The target was mitochondrial zinc maintenance protein 1 from Cryptococcus.

Target sequence: MVRSGIQQDVISLYRHGIQAMMNKPSESRPAFLLHLRYNFRNPSLKPREYIAIEHQLRKMSRMIEMLSDSSVQSISVSDEMKSWWTREVAKAQSRQSELEK

Starting minibinder: QDFFDILDFLFPFDEETRKLGINNLVNFLRRNRDEDVSEETIDEIQRYLESGSVSPKELTNAIFDFAEALFDGESERDARRRLARRILRIARSR

This is the structural model for those sequences.
């Protein structure tokens, strides 16, 4: 569609996905959110890779629709996703510590 | 990067990660060189966030509205000011 709006499309899809996952049962909600966050940020794509980014957005849109189905009430989290989240938390802690210098 | 870090950590599923997200949001609003939101206001926002007085759903909407305003060409300074005021409104409305 409009290439100049791809960043807006990314934000809008992520907003939709988070809203959908927040409706899941509280016991499984963390796993759904981790799946969403992981797949949104992996693989990491450079800003100028417009075609790859658009393909990923379509893939993510289909994934969000599938997971949003009310029959899907739980999801498993892989060791890779857990490791990724641990690394992301560590990066954020390191950045915050550096800012406080 | 900061936008996603703020969003991903504000609604974590443990208290330690949530505190990290609150600190990231507060630091974003404070911006070291050209603060356009008073320190007193930022301290109040932090207290509301730490107390759990701000609805997670409304806070998420406010952050996304902030991001969308930036894509519409609003200056980061004006968008930060509006975000801070919205967070306070949400917290005070109870």
């Amino acid at each position: 569609m409009v290439r100049s709006g791809i960043q807006q499309d990314v934000i809008s899809l992520y907003r939709h996905g988070i809203q959908a996952m927040m409706n899941k049962p509280s016991e499984s909600r963390p796993a759904f959110l981790l799946h969403l966050r992981y797949n949104f940020r992996n693989p990491s794509l450079k800003p100028r890779e417009y075609i790859a980014i658009e393909h990923q957005l379509r893939k993510m849109s289909r994934m969000i629709e599938m997971l949003s189905d009310s029959s899907v009430q739980s999801i498993s989290v892989s060791d890779e996703m857990k490791s990724w989240w641990t690394r992301e938390v560590a990066k954020a802690q390191s950045r915050q510590s550096e800012l406080e210098k | 990067q900061d936008f996603f870090d703020i969003l991903d950590f504000l609604f974590p599923f443990d208290e330690e990660t949530r505190k990290l997200g609150i600190n990231n949001l507060v630091n974003f609003l404070r911006r070291n060189r050209d603060e356009d939101v008073s320190e007193e206001t930022i301290d109040e926002i932090q207290r509301y966030l730490e107390s759990g007085s701000v609805s997670p759903k409304e806070l998420t909407n406010a952050i996304f509205d902030f991001a969308e305003a930036l894509f519409d060409g609003e200056s980061e300074r004006d968008a930060r000011r509006r975000l801070a005021r919205r967070i306070l409104r949400i917290a005070r409305s109870r």

All structures and outcomes here were computed, and none was measured in an experiment.

## Mutant 1

Scoring the binder changes F9->K and A67->G suggested poorer binding than the starting design, which stayed the baseline. F9, in helix 1, had packed against target W85, V89 and A92, while A67, in helix 4, grazed target I11. The mutant could not be placed reliably. Lysine probably suited that hydrophobic patch poorly, and glycine may have loosened helix 4.

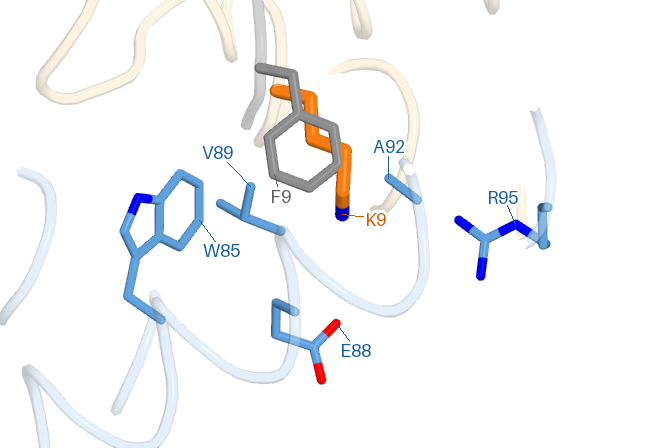
F9->K near target W85, V89 and A92, with the old side chain gray, the new one orange and target residues blue. In every panel, a dashed line is a polar contact in that particular model; the text follows the consensus of the predictions, so the two can differ.

## Mutant 2

With F4->Y and F64->Y, predicted affinity fell, and both changes were dropped. F4 (helix 1) had rested on target Y14, and F64 (helix 4) on target I11, Y14, R15 and I18. No dependable pose emerged. One or both added hydroxyls may have lacked room or a hydrogen-bond partner.

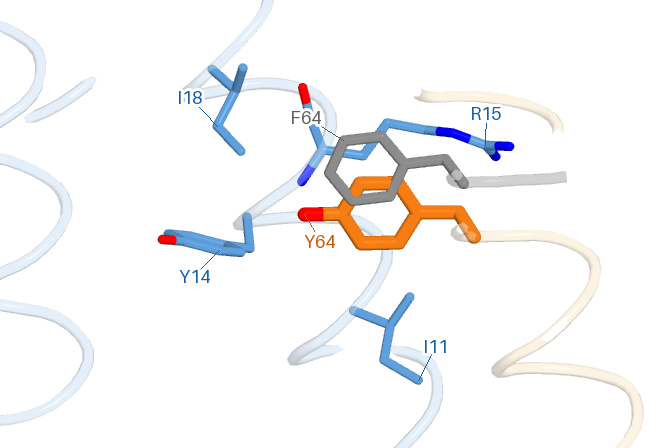
F64->Y beside target I11, Y14, R15 and I18.

## Mutant 3

Between the baseline and the F11->L mutant, neither was predicted to bind better, so the baseline stood. F11, in helix 1, had hydrogen-bonded through its backbone to target R37. Leucine instead packed against target I18, M22 and L33, apparently an even trade.

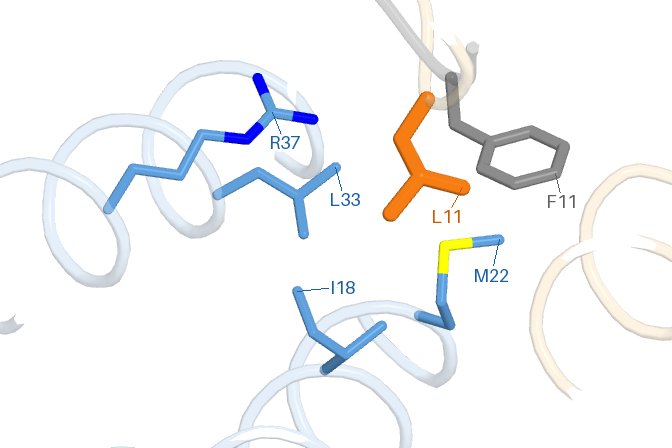
F11->L among target I18, M22, L33 and R37.

## Mutant 4

Evaluating F11->L with F13->A suggested unchanged binding, and neither was kept. L11 again gave up the bond to target R37, this time packing on I18 and M22. In the following loop, F13 had covered target P30 and L33, whereas alanine reached only P30. The ring at position 13 therefore seemed dispensable.

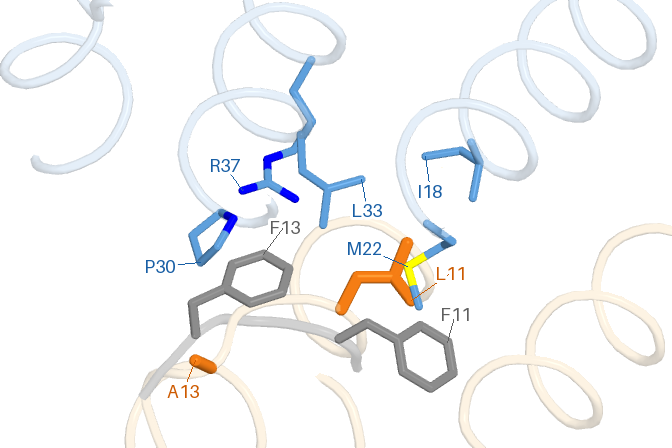
F11->L and F13->A with target I18, M22, P30, L33 and R37.

## Mutant 5

With D8->R and N24->T, computed affinity dropped, and the baseline was retained. D8, in helix 1, had formed salt bridges with target R37 and R41, hydrogen-bonded to Y14 and packed on W85. N24, in helix 2, had only brushed target Q96. The mutant's pose was uncertain, but putting a positive charge beside two arginines was the likelier problem.

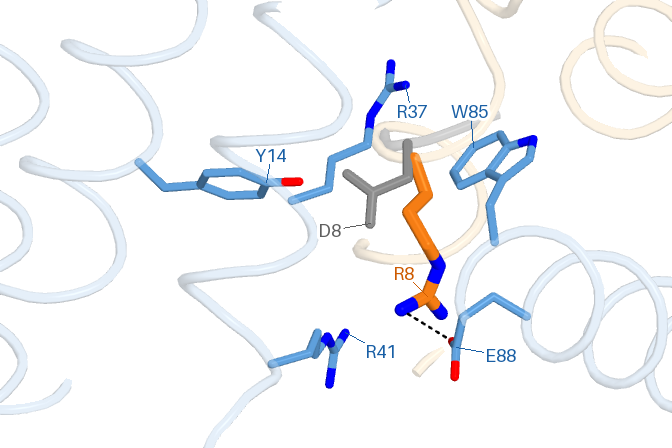
D8->R near target Y14, R37, R41, W85 and E88.

## Mutant 6

Of the baseline and the mutant carrying L7->F and F64->V, the baseline was the better predicted binder and stayed. L7, in helix 1, had lain against target Y14, which F64 also touched along with target I11, R15 and I18. No trustworthy pose was found. Phenylalanine may have crowded position 7, or the short, branched valine may have underfilled position 64.

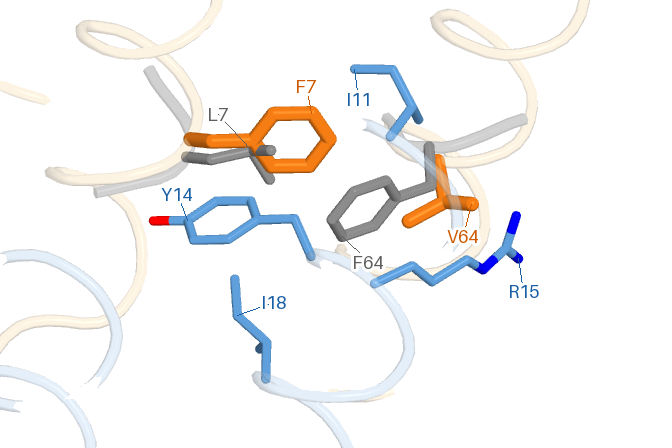
F64->V and L7->F, laid onto the earlier design's pose, with target I11, Y14, R15 and I18.

## Mutant 7

Scoring F11->L, F13->S, P56->E and F71->A together suggested better binding, and this mutant became the baseline. L11 exchanged the bond to target R37 for packing on M22, and S13 touched target P30 but not L33. In helix 4, E56 reached target M22, where proline had made no lasting contact. A71 kept F71's contact with target Q7, while binder A67 took over packing on target I11. Since F11->L alone had been neutral, the gain presumably needed at least one of the other changes.

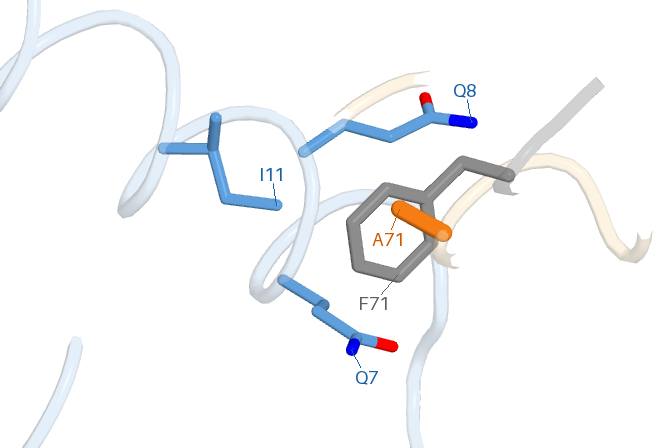
F71->A beside target Q7, Q8 and I11.

## Mutant 8

With E16->D and N24->V, both in helix 2, expected affinity stayed about level, and neither was adopted. D16 lost a faint contact with target Q93. V24 packed on target Q96, which N24 had not steadily touched in this baseline. Q96 also gained a hydrogen bond from binder N27 but lost binder N23, so it seemed simply to swap partners.

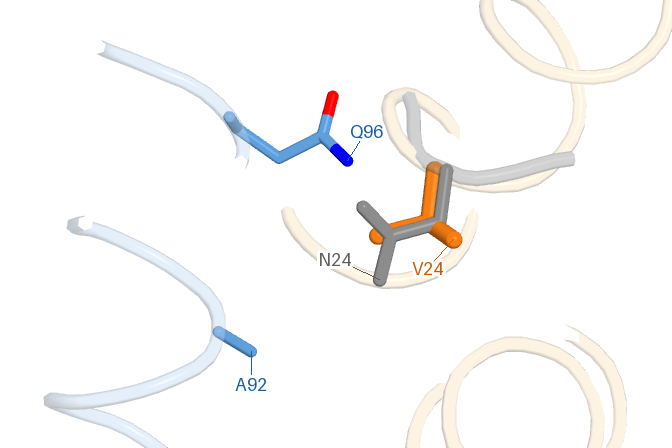
N24->V near target A92 and Q96.

## Mutant 9

Compared with the mutant bearing L20->E and A67->D, the baseline was predicted to bind far better and was retained. L20, in helix 2, had packed on target Q93, and A67 on target I11. The mutant had no reliable pose. Both changes put carboxylates where nonpolar side chains had met the target, and shedding their water was probably costly.

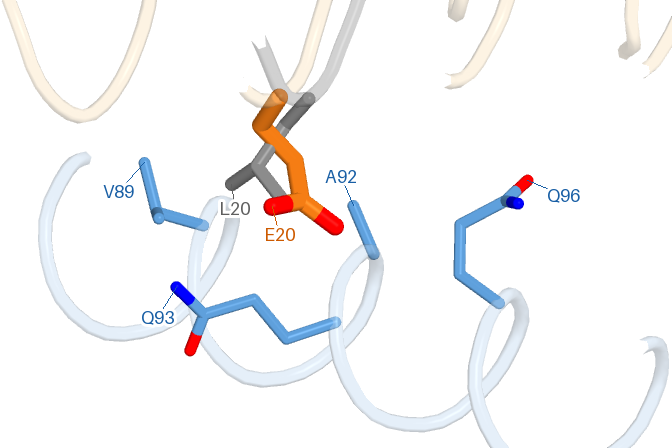
L20->E near target V89, A92, Q93 and Q96.

## Mutant 10

Assessing D8->E with L20->E suggested poorer binding, so both were discarded. The pose was again unresolved. Glutamate kept the charge of D8, but its extra carbon may have disturbed the fit among target Y14, R37, R41 and W85. Replacing the leucine that packed on target Q93 could equally have been responsible.

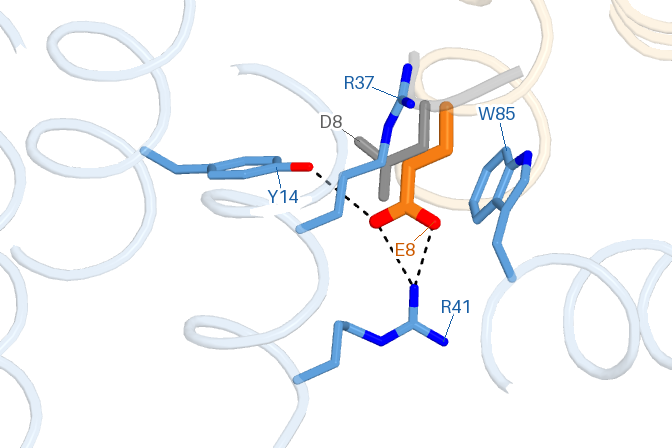
D8->E among target Y14, R37, R41 and W85.

## Mutant 11

With D5->Q and E15->P, predicted affinity rose sharply, making this the baseline. D5, in helix 1, had formed salt bridges with target R41 and R95, whereas glutamine only skimmed R41 and E88. Position 15, in helix 2, had no stable target contact before or after. Binder F4 gained target I11, and binder L7 lost target Y14.

These contacts did not explain so large a gain. Removing a negative charge near target E88 may have helped, or proline may have steadied the start of helix 2.

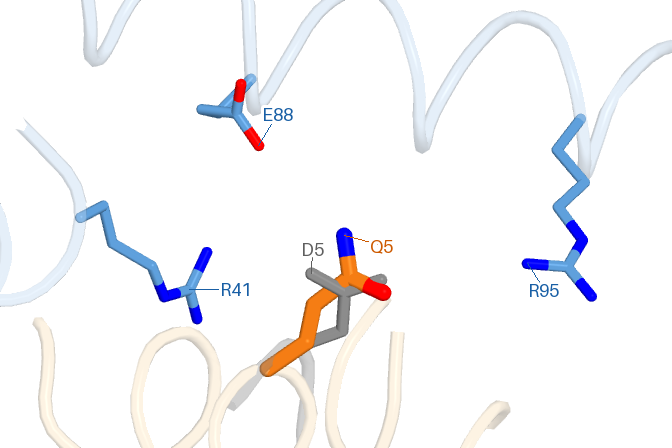
D5->Q near target R41, E88 and R95.

## Mutant 12

Neither the baseline nor the mutant with F64->L and A71->S was the better predicted binder, so the baseline remained. Leucine kept target I11 and R15 but lost Y14 and I18, while binder T60 picked up I18. S71 packed on target Q7, which alanine had by then only grazed. Binder Q5 gained a hydrogen bond to target R95, while binder L11 and E68 lost some packing. The gains appeared to offset the losses.

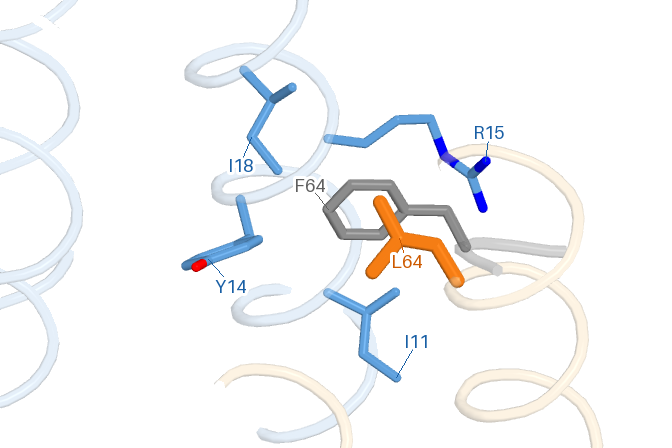
F64->L beside target I11, Y14, R15 and I18.

## Mutant 13

Scoring L7->I with F28->L suggested better binding, and both were carried forward. I7 packed on target I18, which leucine had hardly reached, so its branched shape may have fitted better. Position 28, in helix 2, had no steady target contact either way, though it could have acted through the fold. Binder Q5 gained a hydrogen bond to target R95, while D8 lost its bonds to target R37 and F64 lost target I11.

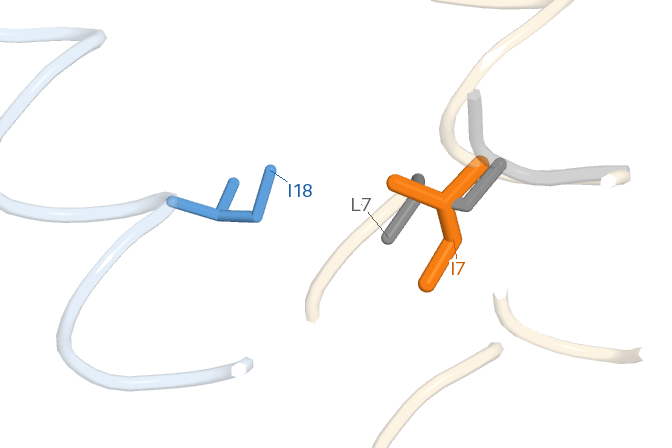
L7->I next to target I18.

## Mutant 14

With F4->L and F9->G, modelled affinity fell steeply, and the baseline was kept. F4 had spanned target V10, I11 and Y14, but leucine reached only Y14. Glycine gave up all of F9's packing on target W85, V89 and A92, and may also have destabilized helix 1. Binder D8 regained its bonds to target R37 and binder P12 met target M22, apparently too little to replace two rings.

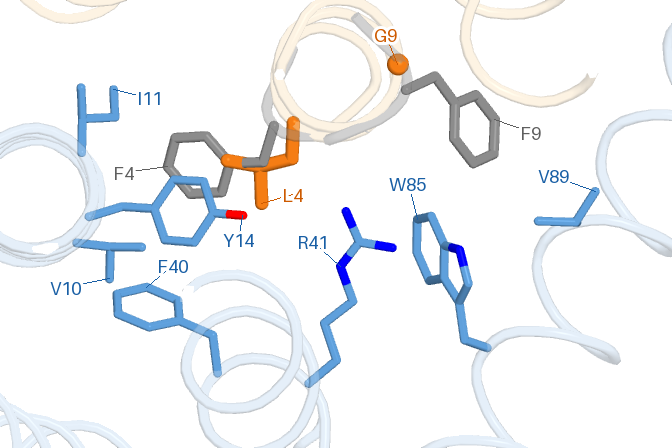
F4->L and F9->G with target V10, I11, Y14, F40, R41, W85 and V89.

## Mutant 15

Of the baseline and the P12->A mutant, the mutant was the better predicted binder and became the new baseline. This loop position touched target R37 and W85 only lightly with either residue. However, binder D8 recovered its salt bridge and backbone hydrogen bond to R37, and binder N61's hydrogen bond to target R15 became a backbone one. The benefit was probably indirect, with a freer loop letting helix 1 settle against R37.

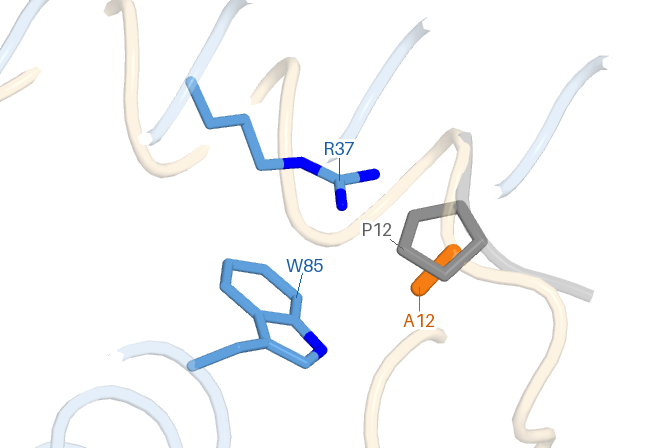
P12->A near target R37 and W85.

## Mutant 16

Evaluating F4->I, Q5->Y, D8->E and L11->W suggested much poorer binding, and none was retained. I4 kept target Y14 but lost V10 and I11, and Y5 packed on target R41, which glutamine had only skimmed. E8 still bonded to target Y14 and R41 but lost both bonds to R37. W11 touched only target M22, where leucine had also covered I18 and L33. Binder I7 lost target I18 too. Helix 1 seemed to fit less well overall, though no one change could be blamed.

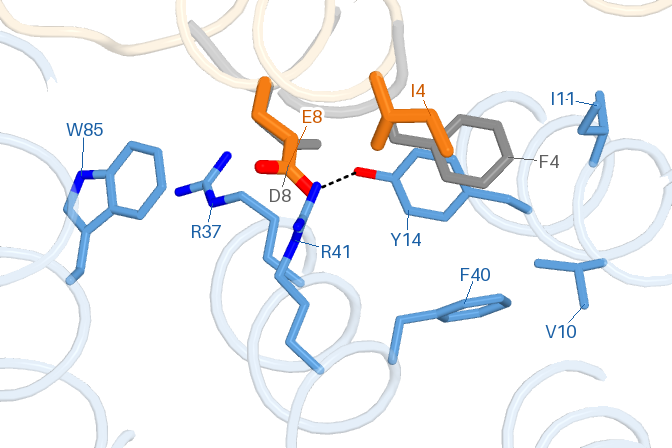
D8->E and F4->I with target V10, I11, Y14, R37, F40, R41 and W85.

## Mutant 17

With Q5->E, N23->M, F64->M and A67->D, predicted affinity fell a long way, and the baseline held. E5 formed a salt bridge with target R95 but sat near the like-charged E88. M23, in helix 2, packed on target Q96 as asparagine had. M64 kept target R15 and reached Q19 but left Y14 and I18, and D67 traded packing on target I11 for a salt bridge with R3. Binder I7 and L11 also lost target I18. The new salt bridges apparently could not repay the lost hydrophobic packing.

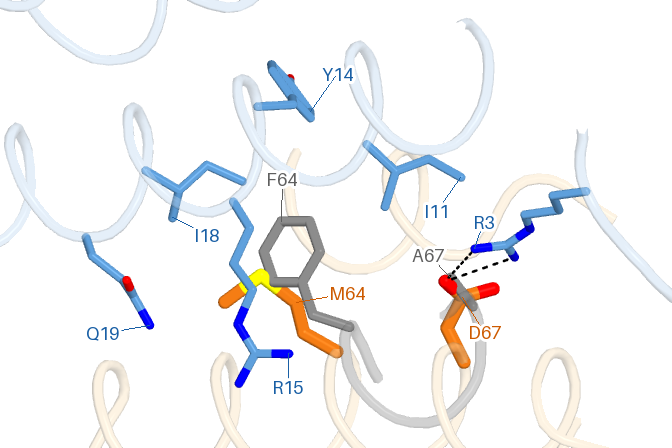
F64->M and A67->D with target R3, I11, Y14, R15, I18 and Q19.

## Best design and what the target wanted

Mutant 15 was best overall, with a confidently modelled interface and far better predicted binding than the start. It carried D5->Q, L7->I, F11->L, P12->A, F13->S, E15->P, F28->L, P56->E and F71->A.

Final sequence: QDFFQIIDFLLASDPETRKLGINNLVNLLRRNRDEDVSEETIDEIQRYLESGSVSEKELTNAIFDFAEALADGESERDARRRLARRILRIARSR

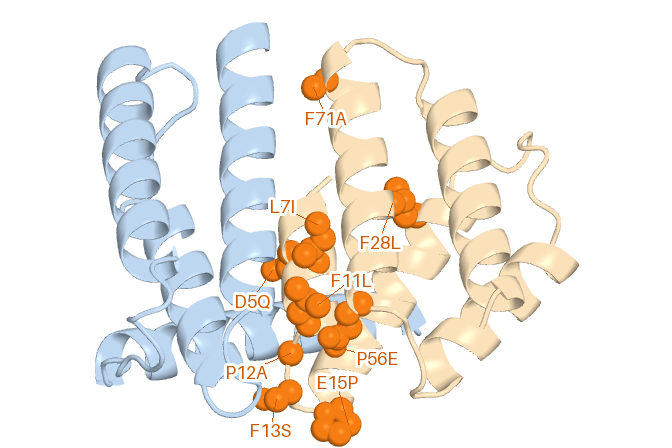
The final complex, with the target pale blue, the binder pale orange and side chains that differ from the start as orange spheres.

The predictions favored hydrophobic packing from binder helices 1 and 4. F4 covered target V10, I11 and Y14, and F9 covered target W85, V89 and A92. Aliphatic I7 and L11 met target I18, with L11 extending to M22 and L33. Position 64 suited a large nonpolar residue against target Y14, R15 and I18, either phenylalanine or, in one paired change, leucine. A small A67 sat on target I11, while positions 13 and 71 needed no ring.

Acidic residues were favored where they faced target arginines: D8 at R37 and R41, D2 at R41, and D65 and E68 at R15. Neutral glutamine served at position 5, near target E88, and alanine was preferred to proline at 12.

The predictions argued against replacing F4, D8 or F9, even conservatively at 4 and 8, and against acids at 20 or 67. Each of those changes was tested only alongside others, so the individual costs remained uncertain.